Engineer: The target is a WXG100 family type VII secretion target from Streptomyces.

Target sequence: MPNISITYQDVDSAATAMRTSNETVIQPAADAAKAAVDDALANHLIMPNTGGVLTQKYTEFHTQLTELITNISSFADQFVAIKDGMIDLDEQMANNLNNPPAQ

Starting minibinder: LLKKIKKNMKIEKGIEKMVNKEIELIEEIDEEIEEEEESDEETKKKAAEKLEKLMKKQGKELASLKKDQKEIKKEL

This is the structural model for those sequences.
């Protein structure tokens, strides 16, 4: 049986964990991978035409990957907002039962 | 709500795995170049082909994760 208080704490905890991992581990690792690919193509592989194309395509990939990463944090925030709205609705319903509207 | 949270966490795990594979490939390429001391054009060509193959595979996985995120957004 779910406990509403425990469920709300689980939403907050999950959102914090996702934002923390996303912002301090995953995005920095993606940026590091981008930098490493750029360095390898520019300084180690040195393929005048192929290198440029691969760099451009990886940049496009990294941009899209960054959008996915950003969306993870945005959804985490929205989950908390949904939880807060559920709390507010529950409070309104309890108040209405105690203090019914004039109609 | 819990189902959507679990789905978002699964997508995050998928992203982390993609990034780790990219790092592993880059380390592999760096080792291959060091062994050959950048003298062999065939070694460079093989490294570029490995990177291109990874980008293709990761592009497909990225598209799949994008679709999953769109589903979450619609359900919010």
């Amino acid at each position: 049986m779910p406990n509403i208080s425990i469920t709300y704490q689980d939403v907050d905890s999950a959102a914090t964990a996702m934002r923390t991992s996303n912002e301090t581990v995953i995005q920095p690792a993606a940026d590091a991978a981008k930098a490493a690919v750029d360095d390898a193509l520019a300084n180690h592989l040195i393929m005048p035409n192929t290198g440029g194309v691969l760099t451009q395509k990886y940049t496009e990939f990294h941009t899209q990957l960054t959008e996915l990463i950003t969306n993870i944090s945005s959804f985490a925030d929205q989950f908390v907002a949904i939880k807060d709205g559920m709390i507010d609705l529950d409070e309104q319903m309890a108040n209405n039962l105690n203090n019914p509207p004039a109609q | 709500l819990l189902k959507k949270i679990k789905k978002n966490m699964k997508i995050e795990k998928g992203i982390e795995k993609m990034v780790n594979k990219e790092i592993e490939l880059i380390e592999e390429i760096d080792e291959e170049i060091e062994e050959e001391e950048e003298s062999d054009e065939e070694t460079k060509k093989k490294a570029a082909e490995k990177l291109e193959k990874l980008m293709k595979k990761q592009g497909k996985e990225l598209a799949s994760l994008k679709k999953d995120q769109k589903e979450i957004k619609k359900e919010l």

Analyst: Nothing here is measured in a lab: structures and outcomes alike are computed predictions.

Engineer: Real talk, are the binder edits L1A, E12M, E38I and L62F bad news?

Analyst: No, predicted binding is about level, so the start remains the parent sequence. A1 gives up target F79, I82 and K83. M12 keeps glutamate's hydrophobic neighbors but loses its hydrogen bond to target S21. F62 loses target L65, and position 38 makes no steady contact either way.

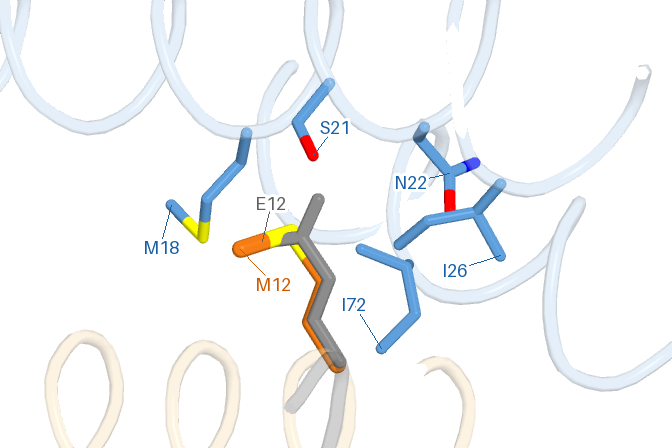
E12M near target M18, S21, I26 and I72, with the old side chain gray, the new one orange and target residues blue. Throughout, dashed lines are the polar contacts of just the one model drawn; the text follows the consensus of the predictions, so the two can differ.

Engineer: How would I26A change the interaction?

Analyst: It likely wouldn't, by prediction, and it isn't kept. In the binder's first helix, alanine still reaches target A36 but loses V37, so that contact seems dispensable here.

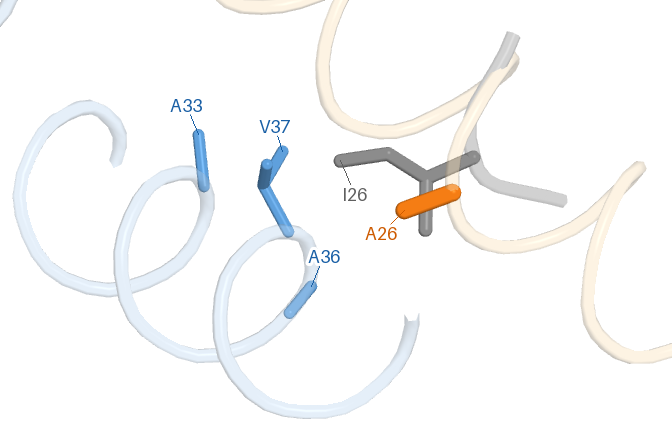
I26A beside target A33, A36 and V37.

Engineer: Is the E12N, L51I mutant going to bind worse?

Analyst: No, about equally in the model, so the parent sequence stands. The shorter N12 hydrogen-bonds to target N22 instead of S21, keeping target I72 but leaving M18 and I26. In the second helix, I51 meets target L41 as leucine does.

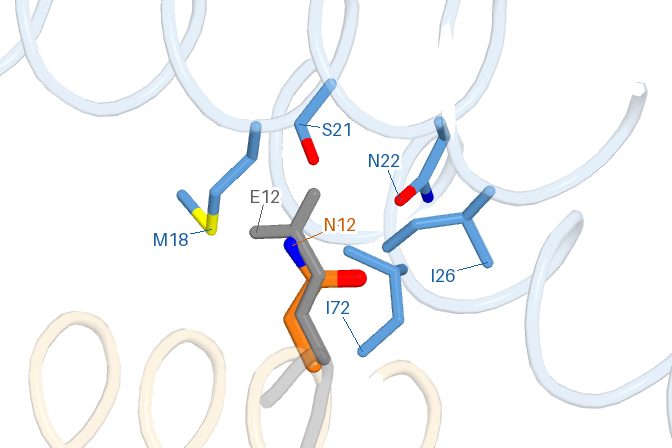
E12N with target M18, S21, N22, I26 and I72.

Engineer: If L62H and Q69N were made, would binding suffer?

Analyst: Yes, predicted binding falls sharply, and both are dropped. Binder L62 sits against target F61, Q64, L65 and L68, while Q69 hydrogen-bonds to target N71 and the L68 backbone. Polar histidine may suit that mostly greasy patch poorly, but the mutant has no reliably modelled arrangement to inspect.

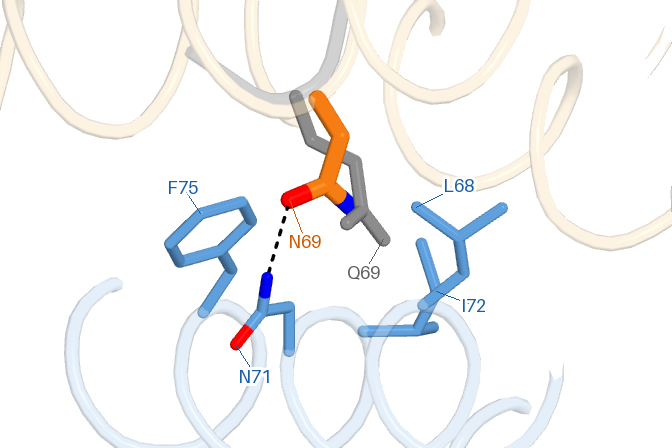
Q69N near target L68, N71, I72 and F75.

Engineer: Is L1F bad news for binding?

Analyst: No, the prediction is neutral, and leucine stays. At the binder's tip, the ring keeps target F79 and I82 and trades K83 for V11, apparently an even exchange.

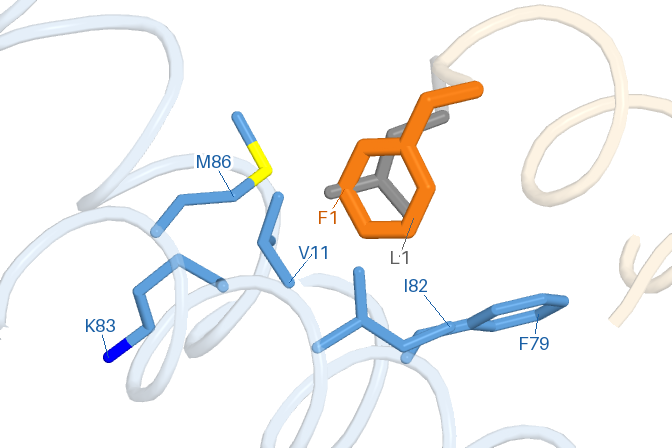
L1F among target V11, F79, I82, K83 and M86.

Engineer: How would I15V, E38Y and M55L change the interaction?

Analyst: They're predicted to strengthen it, and this becomes the parent sequence. The smaller V15 keeps target L68 and I69 but loses I72. L55 adds target F61 to methionine's K57 and Y58, while Y38 has no steady partner. Leucine may fit those aromatic rings better, though no edit is isolated.

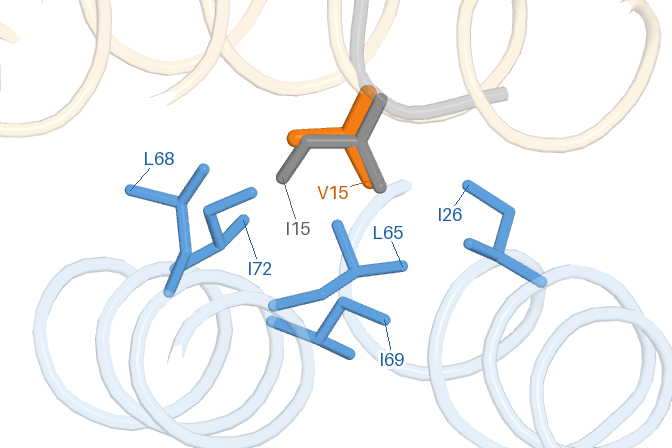
I15V facing target I26, L65, L68, I69 and I72.

Engineer: Is the K4A, A47H, L51Y mutant going to bind worse?

Analyst: Yes, worse in the model, so it's discarded. A4 retains target F79, but H47 only grazes target L45, which alanine rests against. Y51 swaps target V37 for A40 and adds a backbone hydrogen bond with target Y58. Binder M18 and E22 both lose target F61, perhaps because the added bulk shifts the helices.

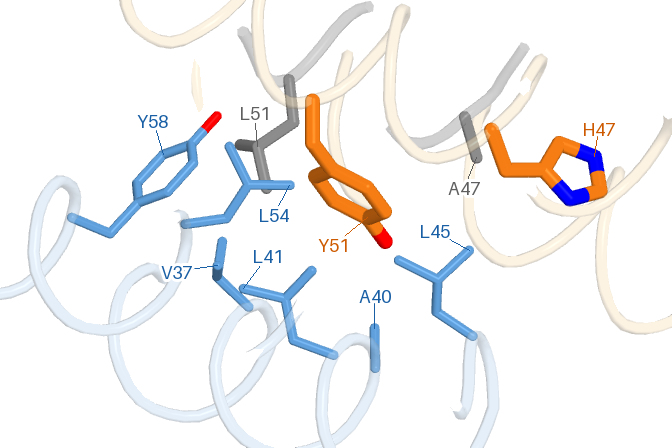
L51Y and A47H near target V37, A40, L41, L45, L54 and Y58.

Engineer: With E12N, E22L, I23K and Q69A, would binding suffer?

Analyst: No, predicted binding actually improves, and all four carry forward. N12 again bonds to target N22. L22 gives up glutamate's hydrogen bond to target Y58 but stays against F61, plausibly a better partner for leucine. K23 hardly meets the target, much like isoleucine. A69 loses glutamine's hydrogen bonds, so those are evidently not essential, and binder L62 and K66 regain target L68.

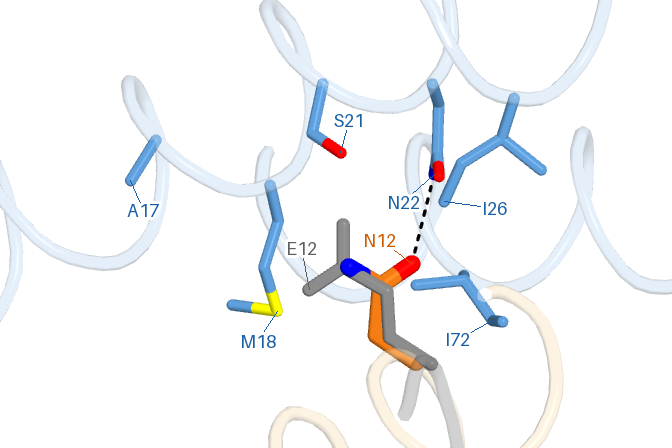
E12N beside target A17, M18, S21, N22, I26 and I72.

Engineer: Is D30L bad news?

Analyst: No, good news: computed binding rises, and it joins the parent sequence. Aspartate has no steady target contact, whereas leucine lies against target A36 and A40. Their small nonpolar side chains probably welcome a greasy cover more than a charge. Binder L22 also gains target A33.

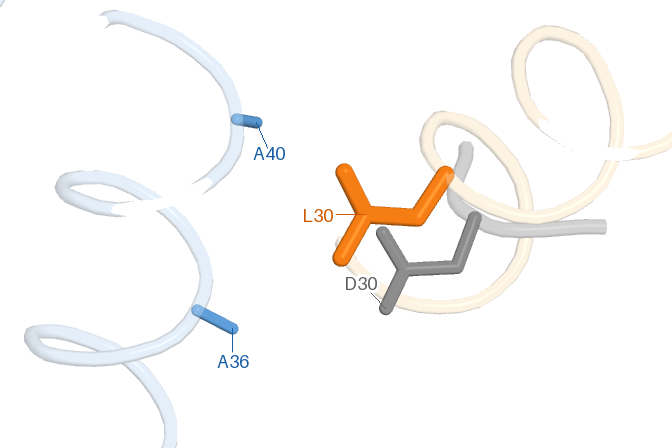
D30L next to target A36 and A40.

Engineer: How would N8K change the interaction?

Analyst: It would greatly weaken it, the prediction says, so asparagine stays. Both residues sit among target M18, I72, F75 and F79, but only asparagine hydrogen-bonds to the target's I72 backbone. Lysine probably puts a charge in a hydrophobic pocket with nothing to compensate.

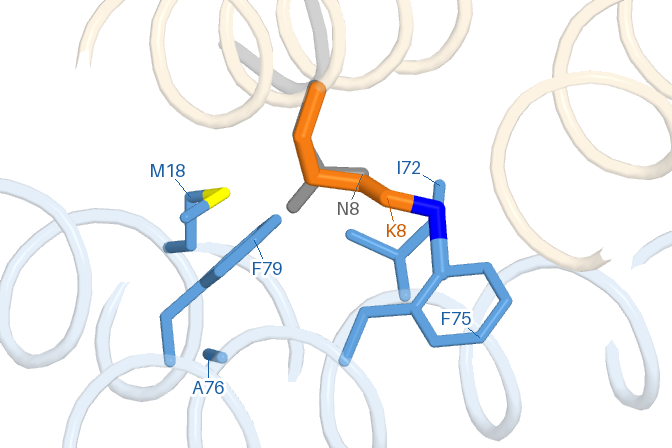
N8K among target M18, I72, F75, A76 and F79.

Engineer: Is the L2A, L22E, K23L, A69K mutant going to bind worse?

Analyst: Yes, far worse by prediction, and none is kept. A2 moves from target T7 to I6, and L23 from target A29 to A32 and A33. E22 restores the bond to target Y58, and K69 reaches target L68, N71 and F75. Charges beside those aromatic rings may cost more than the contacts repay, but the blame can't be divided.

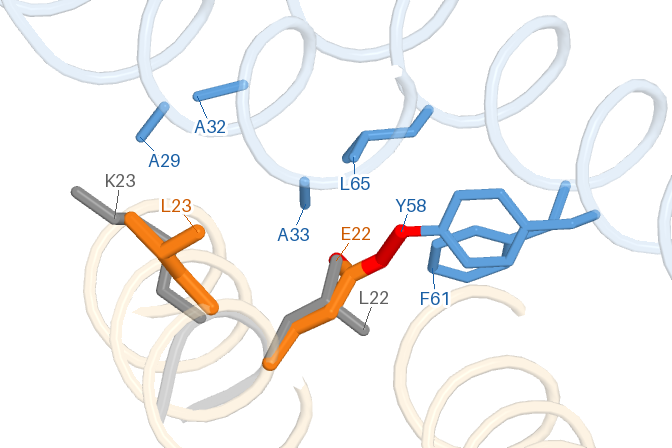
L22E and K23L near target A29, A32, A33, Y58 and F61.

Engineer: If L2F, I26E, I72E and K73R were made, would binding suffer?

Analyst: Yes, modelled binding drops steeply, leaving the parent sequence unchanged. E26 trades target A33, V37 and Y58 for A36, and E72 only brushes target F75, which isoleucine covers. F2 shifts to target I6, while R73 keeps target F75. The acids facing nonpolar surface are the likeliest culprits.

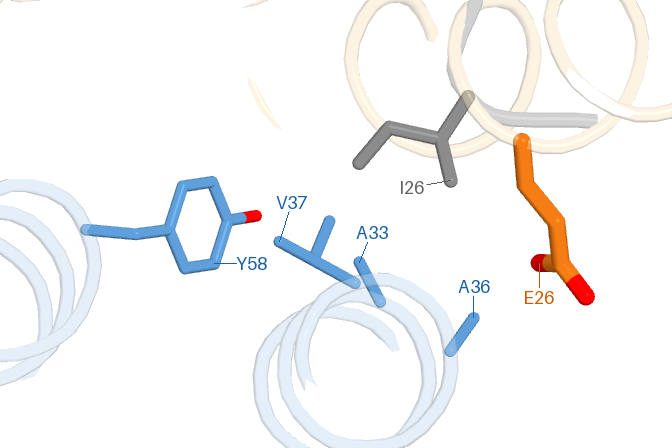
I26E with target A33, A36, V37 and Y58.

Engineer: Are I26A and A47Y together bad news?

Analyst: No, predicted binding rises, giving a new parent sequence. A26 keeps only target A33, and Y47, like alanine, scarcely reaches target L45. Elsewhere, binder I11 gains target L68 and binder M18 regains target F61, so the helix may settle differently. I26A alone is neutral in the starting design, and these contacts don't reveal which edit helps.

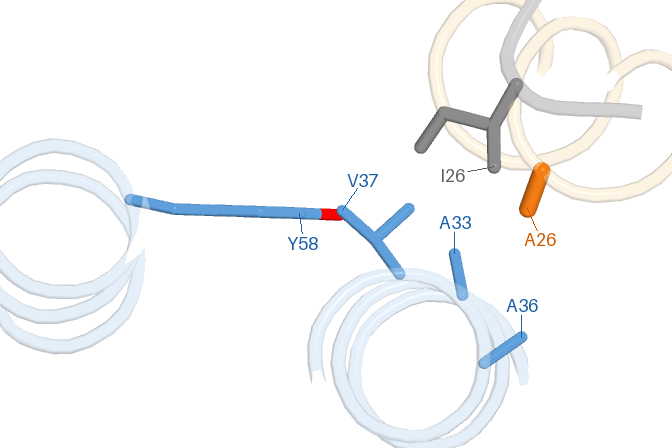
I26A facing target A33, A36, V37 and Y58.

Engineer: How would L51I, L55I and Q58Y change the interaction?

Analyst: Little change is expected, and they aren't adopted. I51 trades target V37 and Y58 for L41, I55 loses target F61, and Y58 on the binder meets target F61 as glutamine does. This stretch seems to tolerate similar hydrophobic shapes.

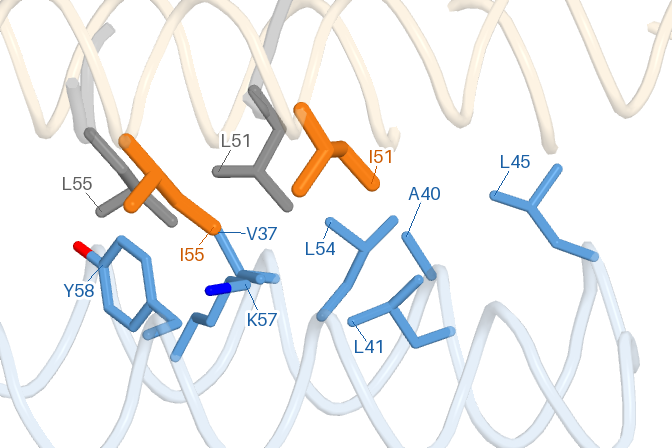
L51I and L55I near target V37, L41, L54, K57 and Y58.

Engineer: Is the I11Y, E16P, I33A, L62F mutant going to bind worse?

Analyst: Yes, much worse in the model, so it's set aside. Y11 adds hydrogen bonds to target N71 and the L68 backbone, P16 adds target I72, A33 keeps target H44 and L45, and F62 again loses target L65. Proline may distort the first helix, which would fit binder N8 losing target M18.

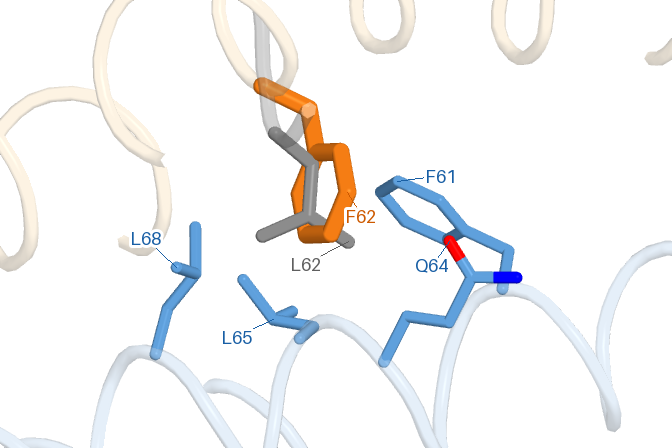
L62F against target F61, Q64, L65 and L68.

Engineer: With N8E, L62Q and L76P, would binding suffer?

Analyst: Yes, the predicted loss is large, and all are dropped. E8 loses the backbone bond to target I72 and the contact with F79, echoing lysine's trouble with the opposite charge. Q62 bonds to the target's F61 backbone but loses L68. P76 abandons target F75, Q78 and F79. Any of these could contribute.

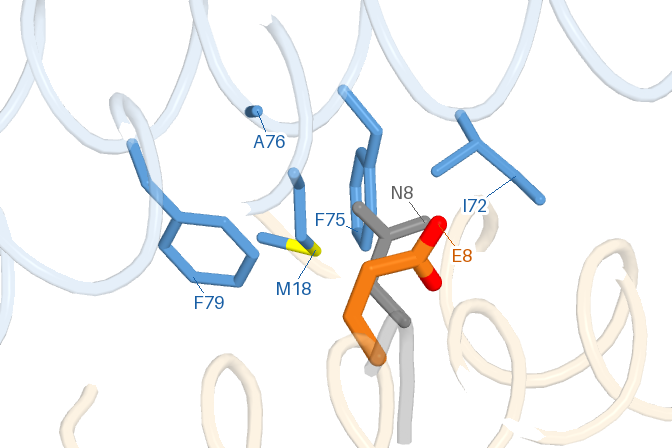
N8E among target M18, I72, F75, A76 and F79.

Engineer: Are K4L and V19A bad news?

Analyst: Yes, computed binding suffers badly, so neither is kept. L4 meets target F79 as lysine does. A19 keeps target A29 and A30 but no longer reaches target I26, and binder L51 loses target V37 and L54. Shrinking valine may leave a gap, though K4L could share the blame.

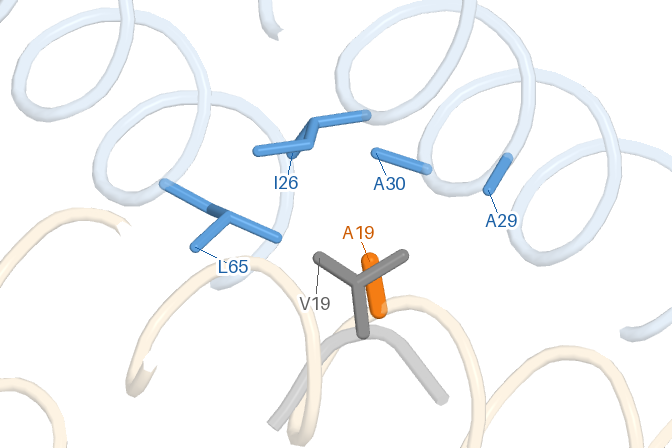
V19A beside target I26, A29, A30 and L65.

Engineer: Which design comes out best overall?

Analyst: The one carrying E12N, I15V, E22L, I23K, I26A, D30L, E38Y, A47Y, M55L and Q69A. Its modelled interface is confident, and its predicted binding is far better than the start's.

Final sequence: LLKKIKKNMKINKGVEKMVNKLKELAEEILEEIEEEEYSDEETKKKYAEKLEKLLKKQGKELASLKKDAKEIKKEL

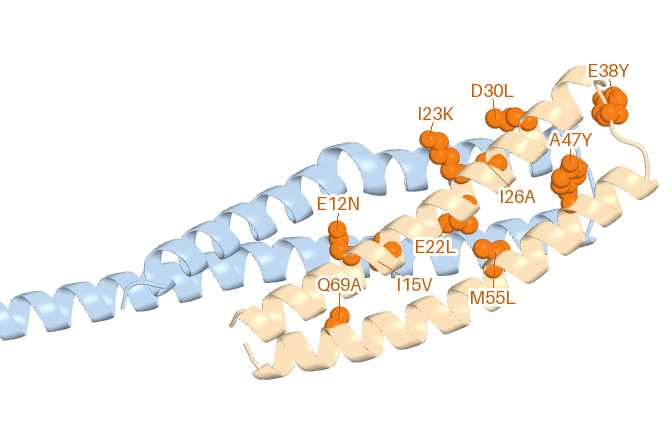
The final complex, with the target pale blue, the binder pale orange and side chains that differ from the start as orange spheres.

Engineer: What does this target want from a binder?

Analyst: The predictions favor two helices laying mostly nonpolar side chains along its hydrophobic face. The clearest single-edit lessons are leucine at binder position 30, over target A36, and asparagine at 8, bonding to the target's I72 backbone from among M18, F75 and F79.

Grouped edits give softer support for valines at binder positions 15 and 19, leucines at 22, 55 and 62 around target F61, and I72 and L76 against target F75 and F79. Alanine suffices at binder positions 26 and 69, and positions 1 and 12 allow some variety.

The predictions disfavor charge at binder position 8 and, less certainly, at 22, 26, 69 and 72. Polar residues at 62, a bulky ring at 51 and proline at 16 also appear only in mutants that fare worse. Extra hydrogen bonds alone don't ensure better predicted binding.